User: The target is a nuclear transport factor 2 family protein from Actinomycetes: MTAASSPDHAAVLAVIHGMYANYMTGNRVGIDEVLADGFTMYDSAHTPLITGFDELNDVRAGRPSADGPPSEVLTEYDVHVSVDDDLAIAAYMLRVDFPDRPGAAPEICRVTAVMRRVDASWRIIHLHEDVLPAEVLAS

The starting binder is a nanobody: EVQLVESGGGLVQTGDSLRLSCAASGSISNLVYMAWFRQAPGKQRELVARVNSFGFTDYADFAKVRFTISRDTAKQTVYLQMSSLRPEDTAVYYCAVALGPDTYWGQGTQVTVSS

Folding the sequences together gives this model.
């Protein structure tokens, strides 16, 4: 059962969508504006926990570069949001399409975002992304 | 399972408008997005615009000003309103519907923009 959307629910959804829209346009400033100081992250392609911007930027620097923004298309779906005062948890699926690789199947990730409201803005304090293996998708 | 019927393409002149339609038959539960892609001769297929299951829209840079994607949820139909068309917009336009890990494609509709 889904309760009617609240302003906080809508704001949390907008932050999540905005993060992926900013990723797709290469707008790192916009992504970083929704990450809280001291955030933590499990990235699907990086084994250790990432803590804070210095470590995130080290991971970013180690990635293969292409001129301009990445070509992946990222879409959140099946989003469930729980809000308790200034804390929110969003659990959702993330579909990643690779339009520049003909025949590539999309990747499907499970994502959990933990967020805190600071000065009327929601910020991510923890993000966990993992790609589902093909055998899990087939079941 | 899901069948897509595209319409609205054709031959037009620079500056004209066109509206593309794509109706999905069958169940579209677990919807991720409805989208328009295009492919010009000798080029790779590229995203034009998409609308996700929450109504958020995203556009390629070339489309941001001139094109509008919209969705009629009751009719399971996605539209692309194209205005100020240019010869560079000449391409086959494809409707796509993403359901979880699966993608369904229309057959494509030709848009040709003459000088």
């Amino acid at each position: 059962m889904t309760a009617a959307s609240s302003p906080d629910h809508a704001a949390v959804l907008a932050v999540i969508h905005g993060m992926y829209a900013n990723y797709m346009t290469g707008n790192r400033v916009g992504i970083d504006e929704v990450l809280a100081d001291g955030f933590t992250m499990y990235d699907s392609a990086h084994t250790p926990l990432i803590t804070g911007f210095d470590e995130l930027n080290d991971v970013r620097a180690g990635r293969p570069s292409a001129d301009g923004p990445p070509s992946e298309v990222l879409t959140e779906y099946d989003v469930h949001v729980s809000v308790d005062d200034d804390l929110a948890i969003a659990a959702y699926m993330l579909r990643v399409d690779f339009p520049d690789r003909p025949g590539a199947a999309p990747e499907i990730c499970r994502v959990t975002a933990v967020m805190r409201r600071v000065d009327a803005s929601w910020r991510i304090i923890h993000l966990h992304e993992d790609v589902l293996p093909a055998e899990v998708l087939a079941s | 399972e899901v069948q897509l019927v595209e319409s609205g393409g054709g031959l037009v002149q620079t500056g004209d408008s066109l509206r593309l339609s794509c109706a999905a038959s069958g169940s579209i539960s677990n919807l991720v997005y409805m989208a328009w892609f295009r492919q010009a001769p000798g080029k790779q297929r590229e995203l034009v615009a998409r609308v996700n299951s929450f109504g958020f829209t995203d556009y390629a840079d070339f489309a941001k000003v001139r094109f509008t994607i919209s969705r009629d949820t009751a009719k399971q139909t996605v539209y692309l309103q194209m205005s100020s068309l240019r010869p560079e917009d000449t391409a086959v336009y494809y409707c796509a519907v993403a359901l979880g890990p699966d993608t369904y494609w229309g057959q494509g509709t030709q848009v040709t923009v003459s000088s």

Where does it sit?

Expert: It covers target strands carrying Thr75, Tyr77, Arg95 and Asp97, and a helix carrying Leu13, Ala14 and His17. Numbering runs sequentially along each chain, without an antibody scheme. All structures and outcomes here are computed predictions, plausible but never checked by measurement.

User: What does Asn52→Ala + Phe56→Tyr do in the nanobody's CDR2?

Expert: It scores about level with the start, which remains the working design. Ala52 cannot keep asparagine's hydrogen bond to target Glu76. Tyr56 still rests against target His17 but leaves Ala14, and binder Asp58 loses its bond to that histidine. A new contact between binder Pro101 and target Leu137 may partly compensate.

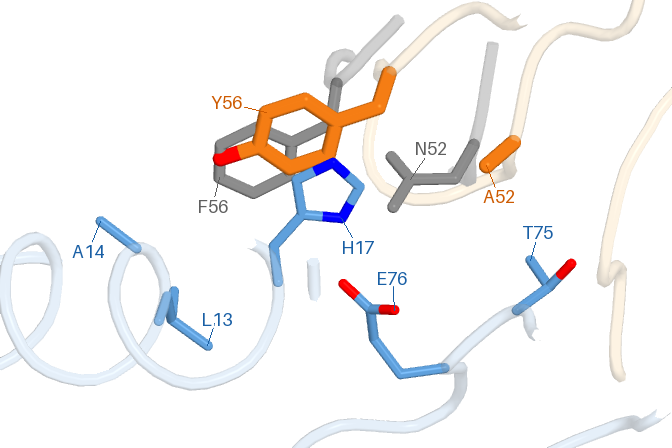
Asn52→Ala + Phe56→Tyr, with old side chains gray, new ones orange, and target residues including Ala14, His17 and Glu76 blue. Dashes in these pictures mark polar contacts in a single prediction; some don't hold up in repeat predictions, and the text doesn't count them.

User: How about Val32→Ile + Phe54→Leu?

Expert: This scores above the start and becomes the working design. In CDR1, Ile32 keeps valine's contacts with target Thr75, Tyr77 and Arg95, while Leu54 only grazes target Val79, where phenylalanine sits snugly. Isoleucine's extra carbon may fill its space better, though neither substitution is tested alone.

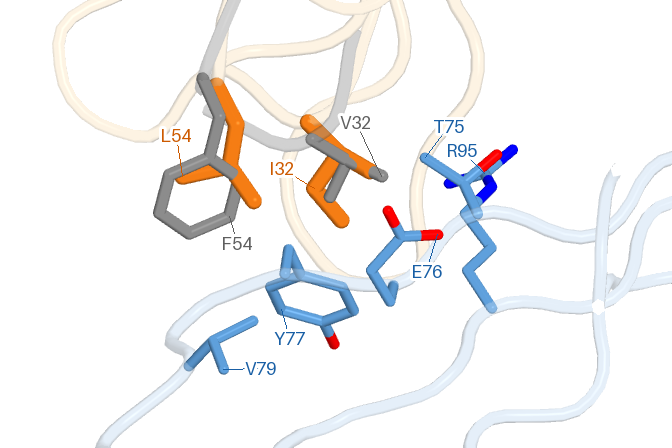
Val32→Ile + Phe54→Leu with target Thr75, Tyr77, Val79 and Arg95.

User: And Leu99→Ile, in CDR3?

Expert: It roughly ties with the working design and is not kept. Either side chain merely brushes target Arg95, so moving the branch probably matters little.

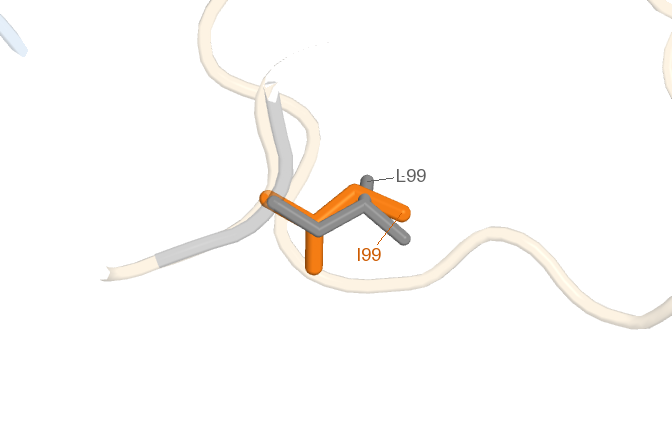
Leu99→Ile, with no target residue near enough to draw.

User: What happens with Ile32→Gly + Ser53→Thr?

Expert: The pair scores far below the working design. Glycine has no side chain to nestle among target Thr75, Tyr77 and Arg95, and binder Tyr33 lets go of target Asp97, although binder Asn30 gains contacts. Position 53 has no lasting contact either way, making glycine the likelier cause.

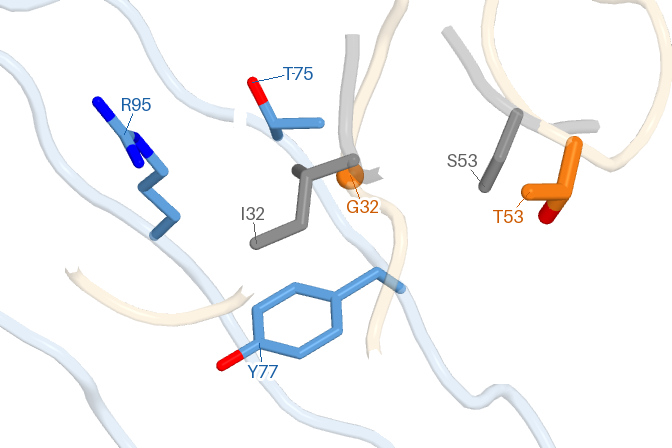
Ile32→Gly + Ser53→Thr with target Thr75, Tyr77 and Arg95.

User: What about Phe56→His?

Expert: That design scores far below the working one. Phenylalanine lies against target His17, whereas histidine finds no stable contact. This helix face seems to prefer a larger, less polar ring.

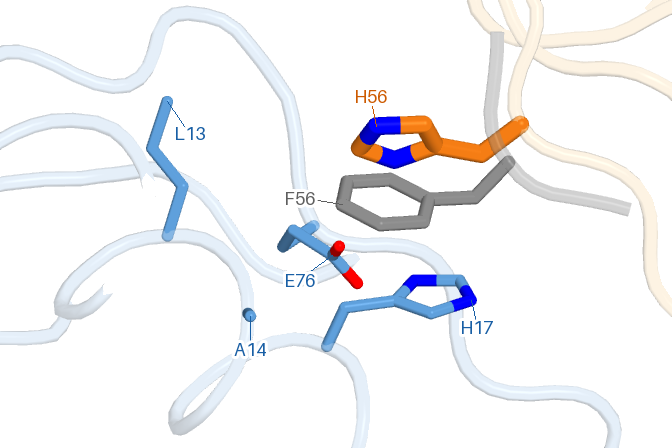
Phe56→His near target Leu13, Ala14 and His17.

User: How does Tyr33→Asn + Arg50→Trp fare?

Expert: It scores far below the working design, and the nanobody cannot be placed reliably. Beforehand, Tyr33 hydrogen-bonds to target Asp97, and Arg50 to target Thr75 and the Leu74 backbone. Rigid tryptophan may fit poorly where flexible arginine reaches the strand, but the two effects cannot be separated.

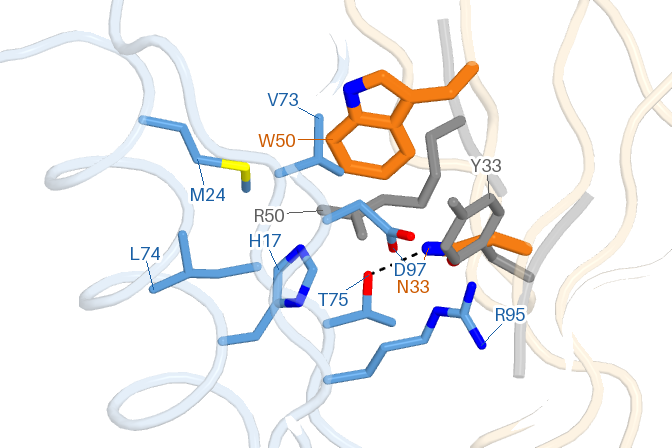
Tyr33→Asn + Arg50→Trp with target Leu74, Thr75 and Asp97.

User: And Tyr33→Ile + Asp102→Ala?

Expert: This also scores far below, with no trustworthy arrangement of the complex. Isoleucine lacks tyrosine's hydroxyl for bonding to target Asp97. Binder Asp102 bonds to target Arg95 through its backbone, which alanine could in principle preserve, but either substitution may contribute.

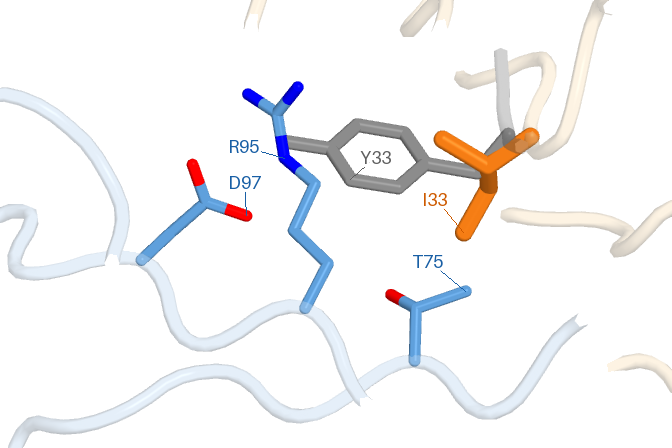
Tyr33→Ile near target Thr75, Arg95 and Asp97.

User: What does Ile32→Leu do?

Expert: Leucine scores below isoleucine. It stays against target Tyr77 but leaves Thr75 and Arg95, while binder Tyr33 and Ala98 also lose packing. The two are the same size, so branching close to the backbone, as in valine and isoleucine, appears to suit this spot.

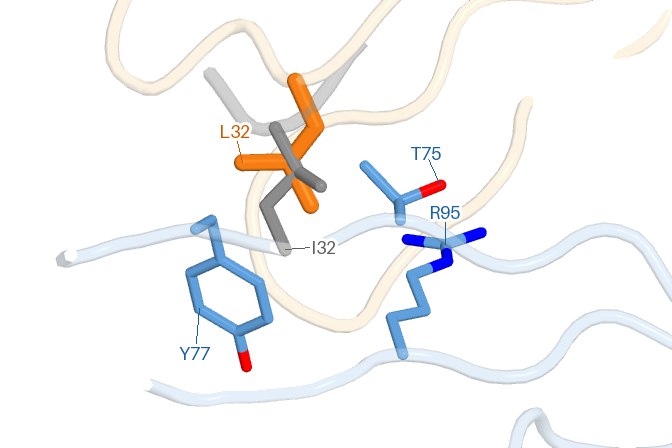
Ile32→Leu beside target Thr75, Tyr77 and Arg95.

User: And Ile32→Leu + Thr103→Ile together?

Expert: Together they score below the working design. The packing losses seen with leucine alone recur, and Ile103 cannot make threonine's hydrogen bond to target Arg95. Leucine could account for the drop, leaving that bond's value unclear.

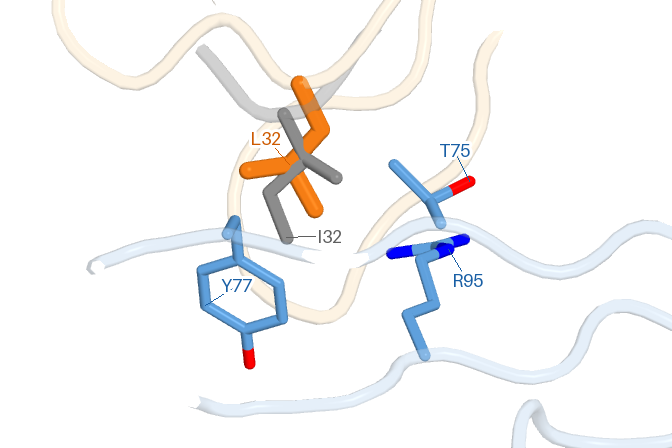
Ile32→Leu with target Thr75, Tyr77 and Arg95.

User: What comes of Leu31→Phe + Thr57→Ile?

Expert: It scores above the working design and replaces it. Neither new side chain touches the target consistently, and Thr57's faint contact with target His17 disappears. Binder Asn52 regains its starting bond to target Glu76, so the loops may settle differently, but direct contacts don't explain the gain.

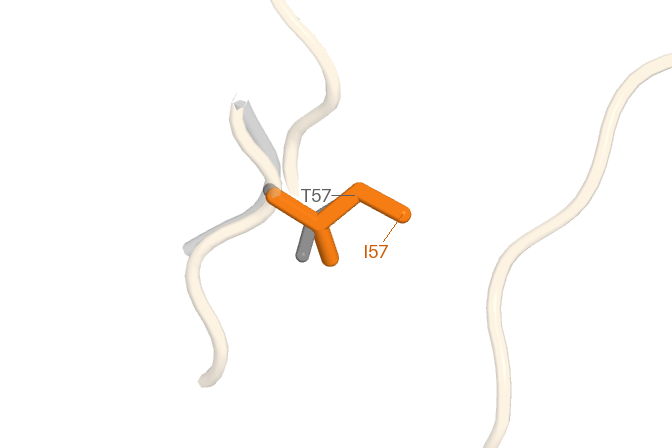
Thr57→Ile, with no target residue close enough to show.

User: How about Asn52→Thr?

Expert: Scoring above the working design, this one is carried forward. Position 52 trades its hydrogen bond to target Glu76 for packing against Thr75. Threonine's methyl-bearing branch probably fits that strand surface, which alanine hardly reaches.

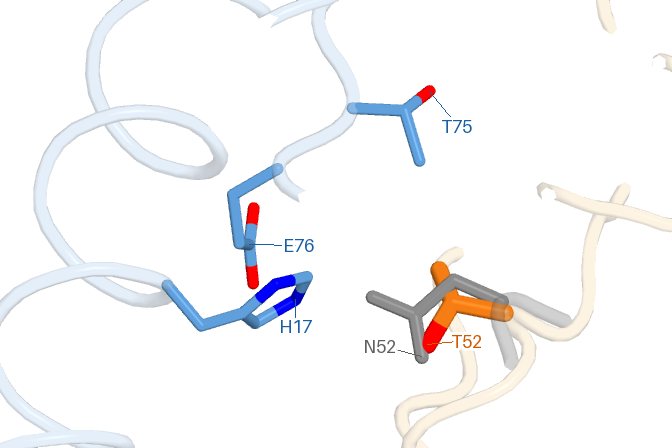
Asn52→Thr near target His17, Thr75 and Glu76.

User: What does Ala98→Tyr do?

Expert: It scores below the working design. The ring keeps alanine's contact with target Arg95 and adds Asp97, but binder Asp102 loses its backbone bond to that arginine, and binder Leu47 leaves target Val73. The bulk may push neighbouring contacts out of alignment.

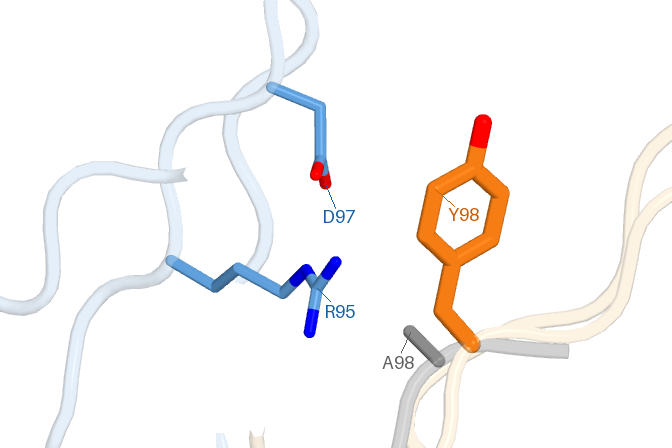
Ala98→Tyr beside target Arg95 and Asp97.

User: And Tyr33→Ala + Arg50→Lys?

Expert: The result is about even, so the working design stays. Ala33 gives up target Asp97 and only skims Thr75. Lys50 loses arginine's bond to target Thr75, but keeps the one to the Leu74 backbone and lies along Met24 and Val73. That packing may compensate; in this pairing, at least, tyrosine is dispensable.

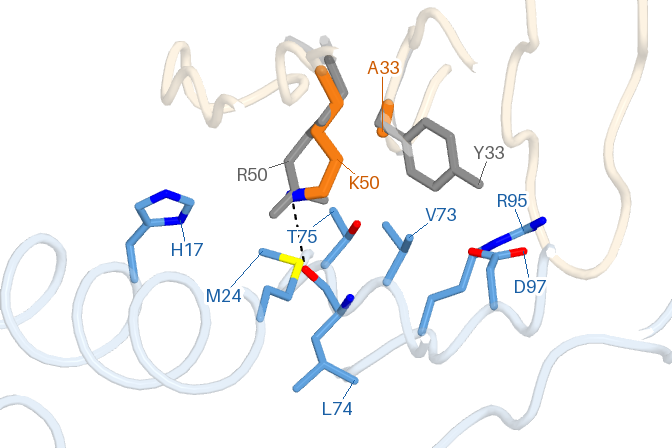
Tyr33→Ala + Arg50→Lys with target Met24, Val73, Leu74, Thr75 and Asp97.

User: What about Asp58→Gln?

Expert: Glutamine scores below aspartate. The hydrogen bond to target His17 goes, as do framework contacts from binder Phe37, Gln44 and Leu47. A short, negatively charged side chain seems the better partner for that histidine and may help set the nanobody's angle.

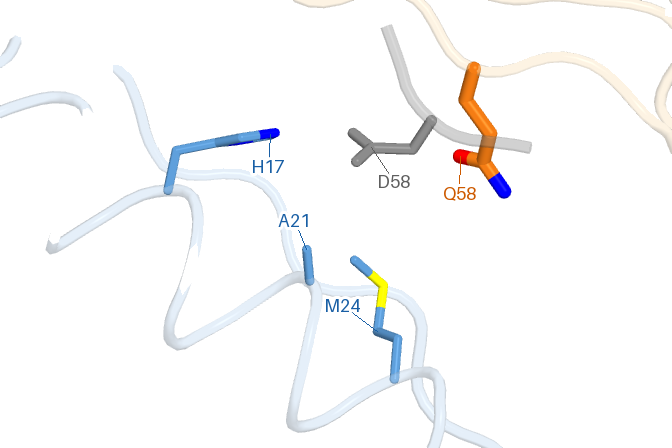
Asp58→Gln near target His17, Ala21 and Met24.

User: How does Ile32→Trp + Phe56→His fare?

Expert: This design scores far below the working one, and its placement is uncertain. It replaces both the isoleucine on the target's strands and the phenylalanine against target Leu13, Ala14 and His17. Histidine is already costly alone, so any crowding by tryptophan remains a guess.

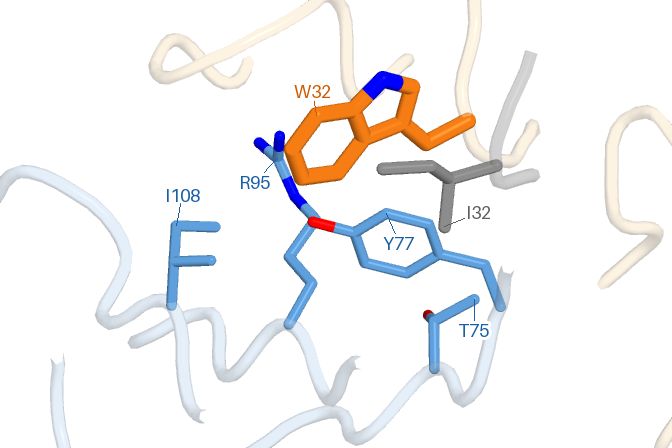
Ile32→Trp with target Thr75, Tyr77, Arg95 and Ile108.

User: What happens with Tyr33→Arg + Ala98→Leu?

Expert: They score far below the working design, leaving no dependable structure to inspect. Tyr33 ordinarily meets target Thr75 and Asp97, and Ala98 meets target Arg95. Extra positive charge and bulk near that arginine could both be unfavorable.

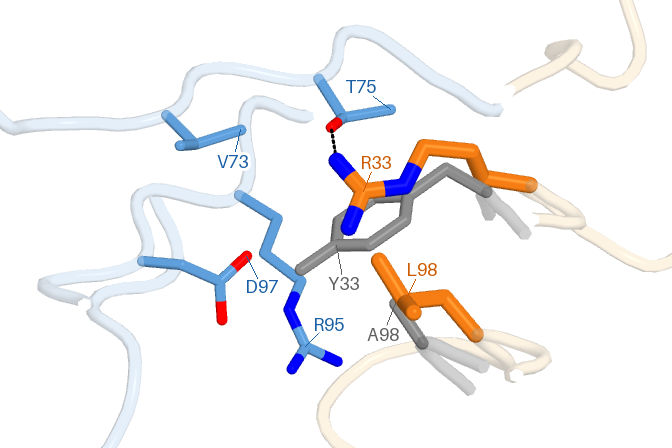
Tyr33→Arg + Ala98→Leu with target Thr75, Arg95 and Asp97.

User: And Leu54→Phe + Asp102→Glu?

Expert: It scores on a par with the working design and is not adopted. Phe54 sits more closely against target Leu13 and Val79, but binder Thr52 slips off target Thr75, perhaps cancelling any benefit. Glu102 keeps the backbone bond to target Arg95.

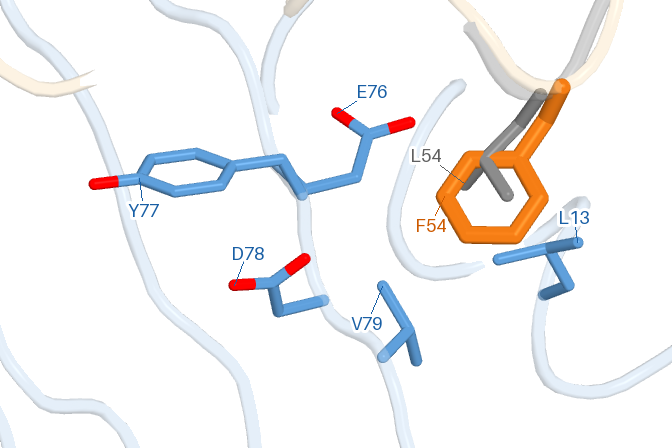
Leu54→Phe near target Leu13, Glu76 and Val79.

User: Which design is best overall?

Expert: The one carrying Leu31→Phe + Val32→Ile + Asn52→Thr + Phe54→Leu + Thr57→Ile. It scores far above the start, with a confidently predicted interface.

Its sequence is: EVQLVESGGGLVQTGDSLRLSCAASGSISNFIYMAWFRQAPGKQRELVARVTSLGFIDYADFAKVRFTISRDTAKQTVYLQMSSLRPEDTAVYYCAVALGPDTYWGQGTQVTVSS

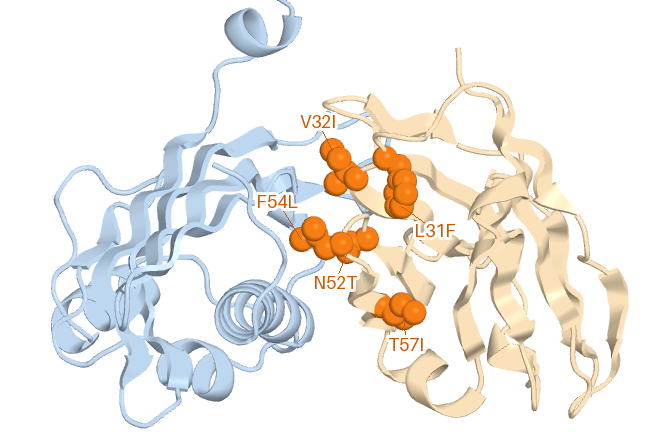
The whole final complex, with the target pale blue, the binder pale orange and side chains that differ from the start as orange spheres.

User: What does this target want from a binder?

Expert: On the strands, the predictions favor side chains branched near the backbone: binder Ile32 among target Thr75, Tyr77 and Arg95, and binder Thr52 against target Thr75. They also favor a long, positive donor at binder position 50 to reach the target's Leu74 backbone, either arginine alongside binder Tyr33 or lysine alongside Ala33.

At the helix, they favor binder Phe56 for packing and Asp58 for a hydrogen bond to target His17. Around target Arg95, they favor a small binder Ala98, leaving room for hydrogen bonds from binder Thr103 and the backbones of Gly100 and Asp102. Binder Phe31 and Ile57 help as a pair, for unclear reasons.

They argue against leucine at binder position 32, histidine at 56, glutamine at 58 and bulk at 98. Glycine or tryptophan at 32, tryptophan at 50, and asparagine, isoleucine or arginine at 33 are also suspect, though each appears only with another substitution.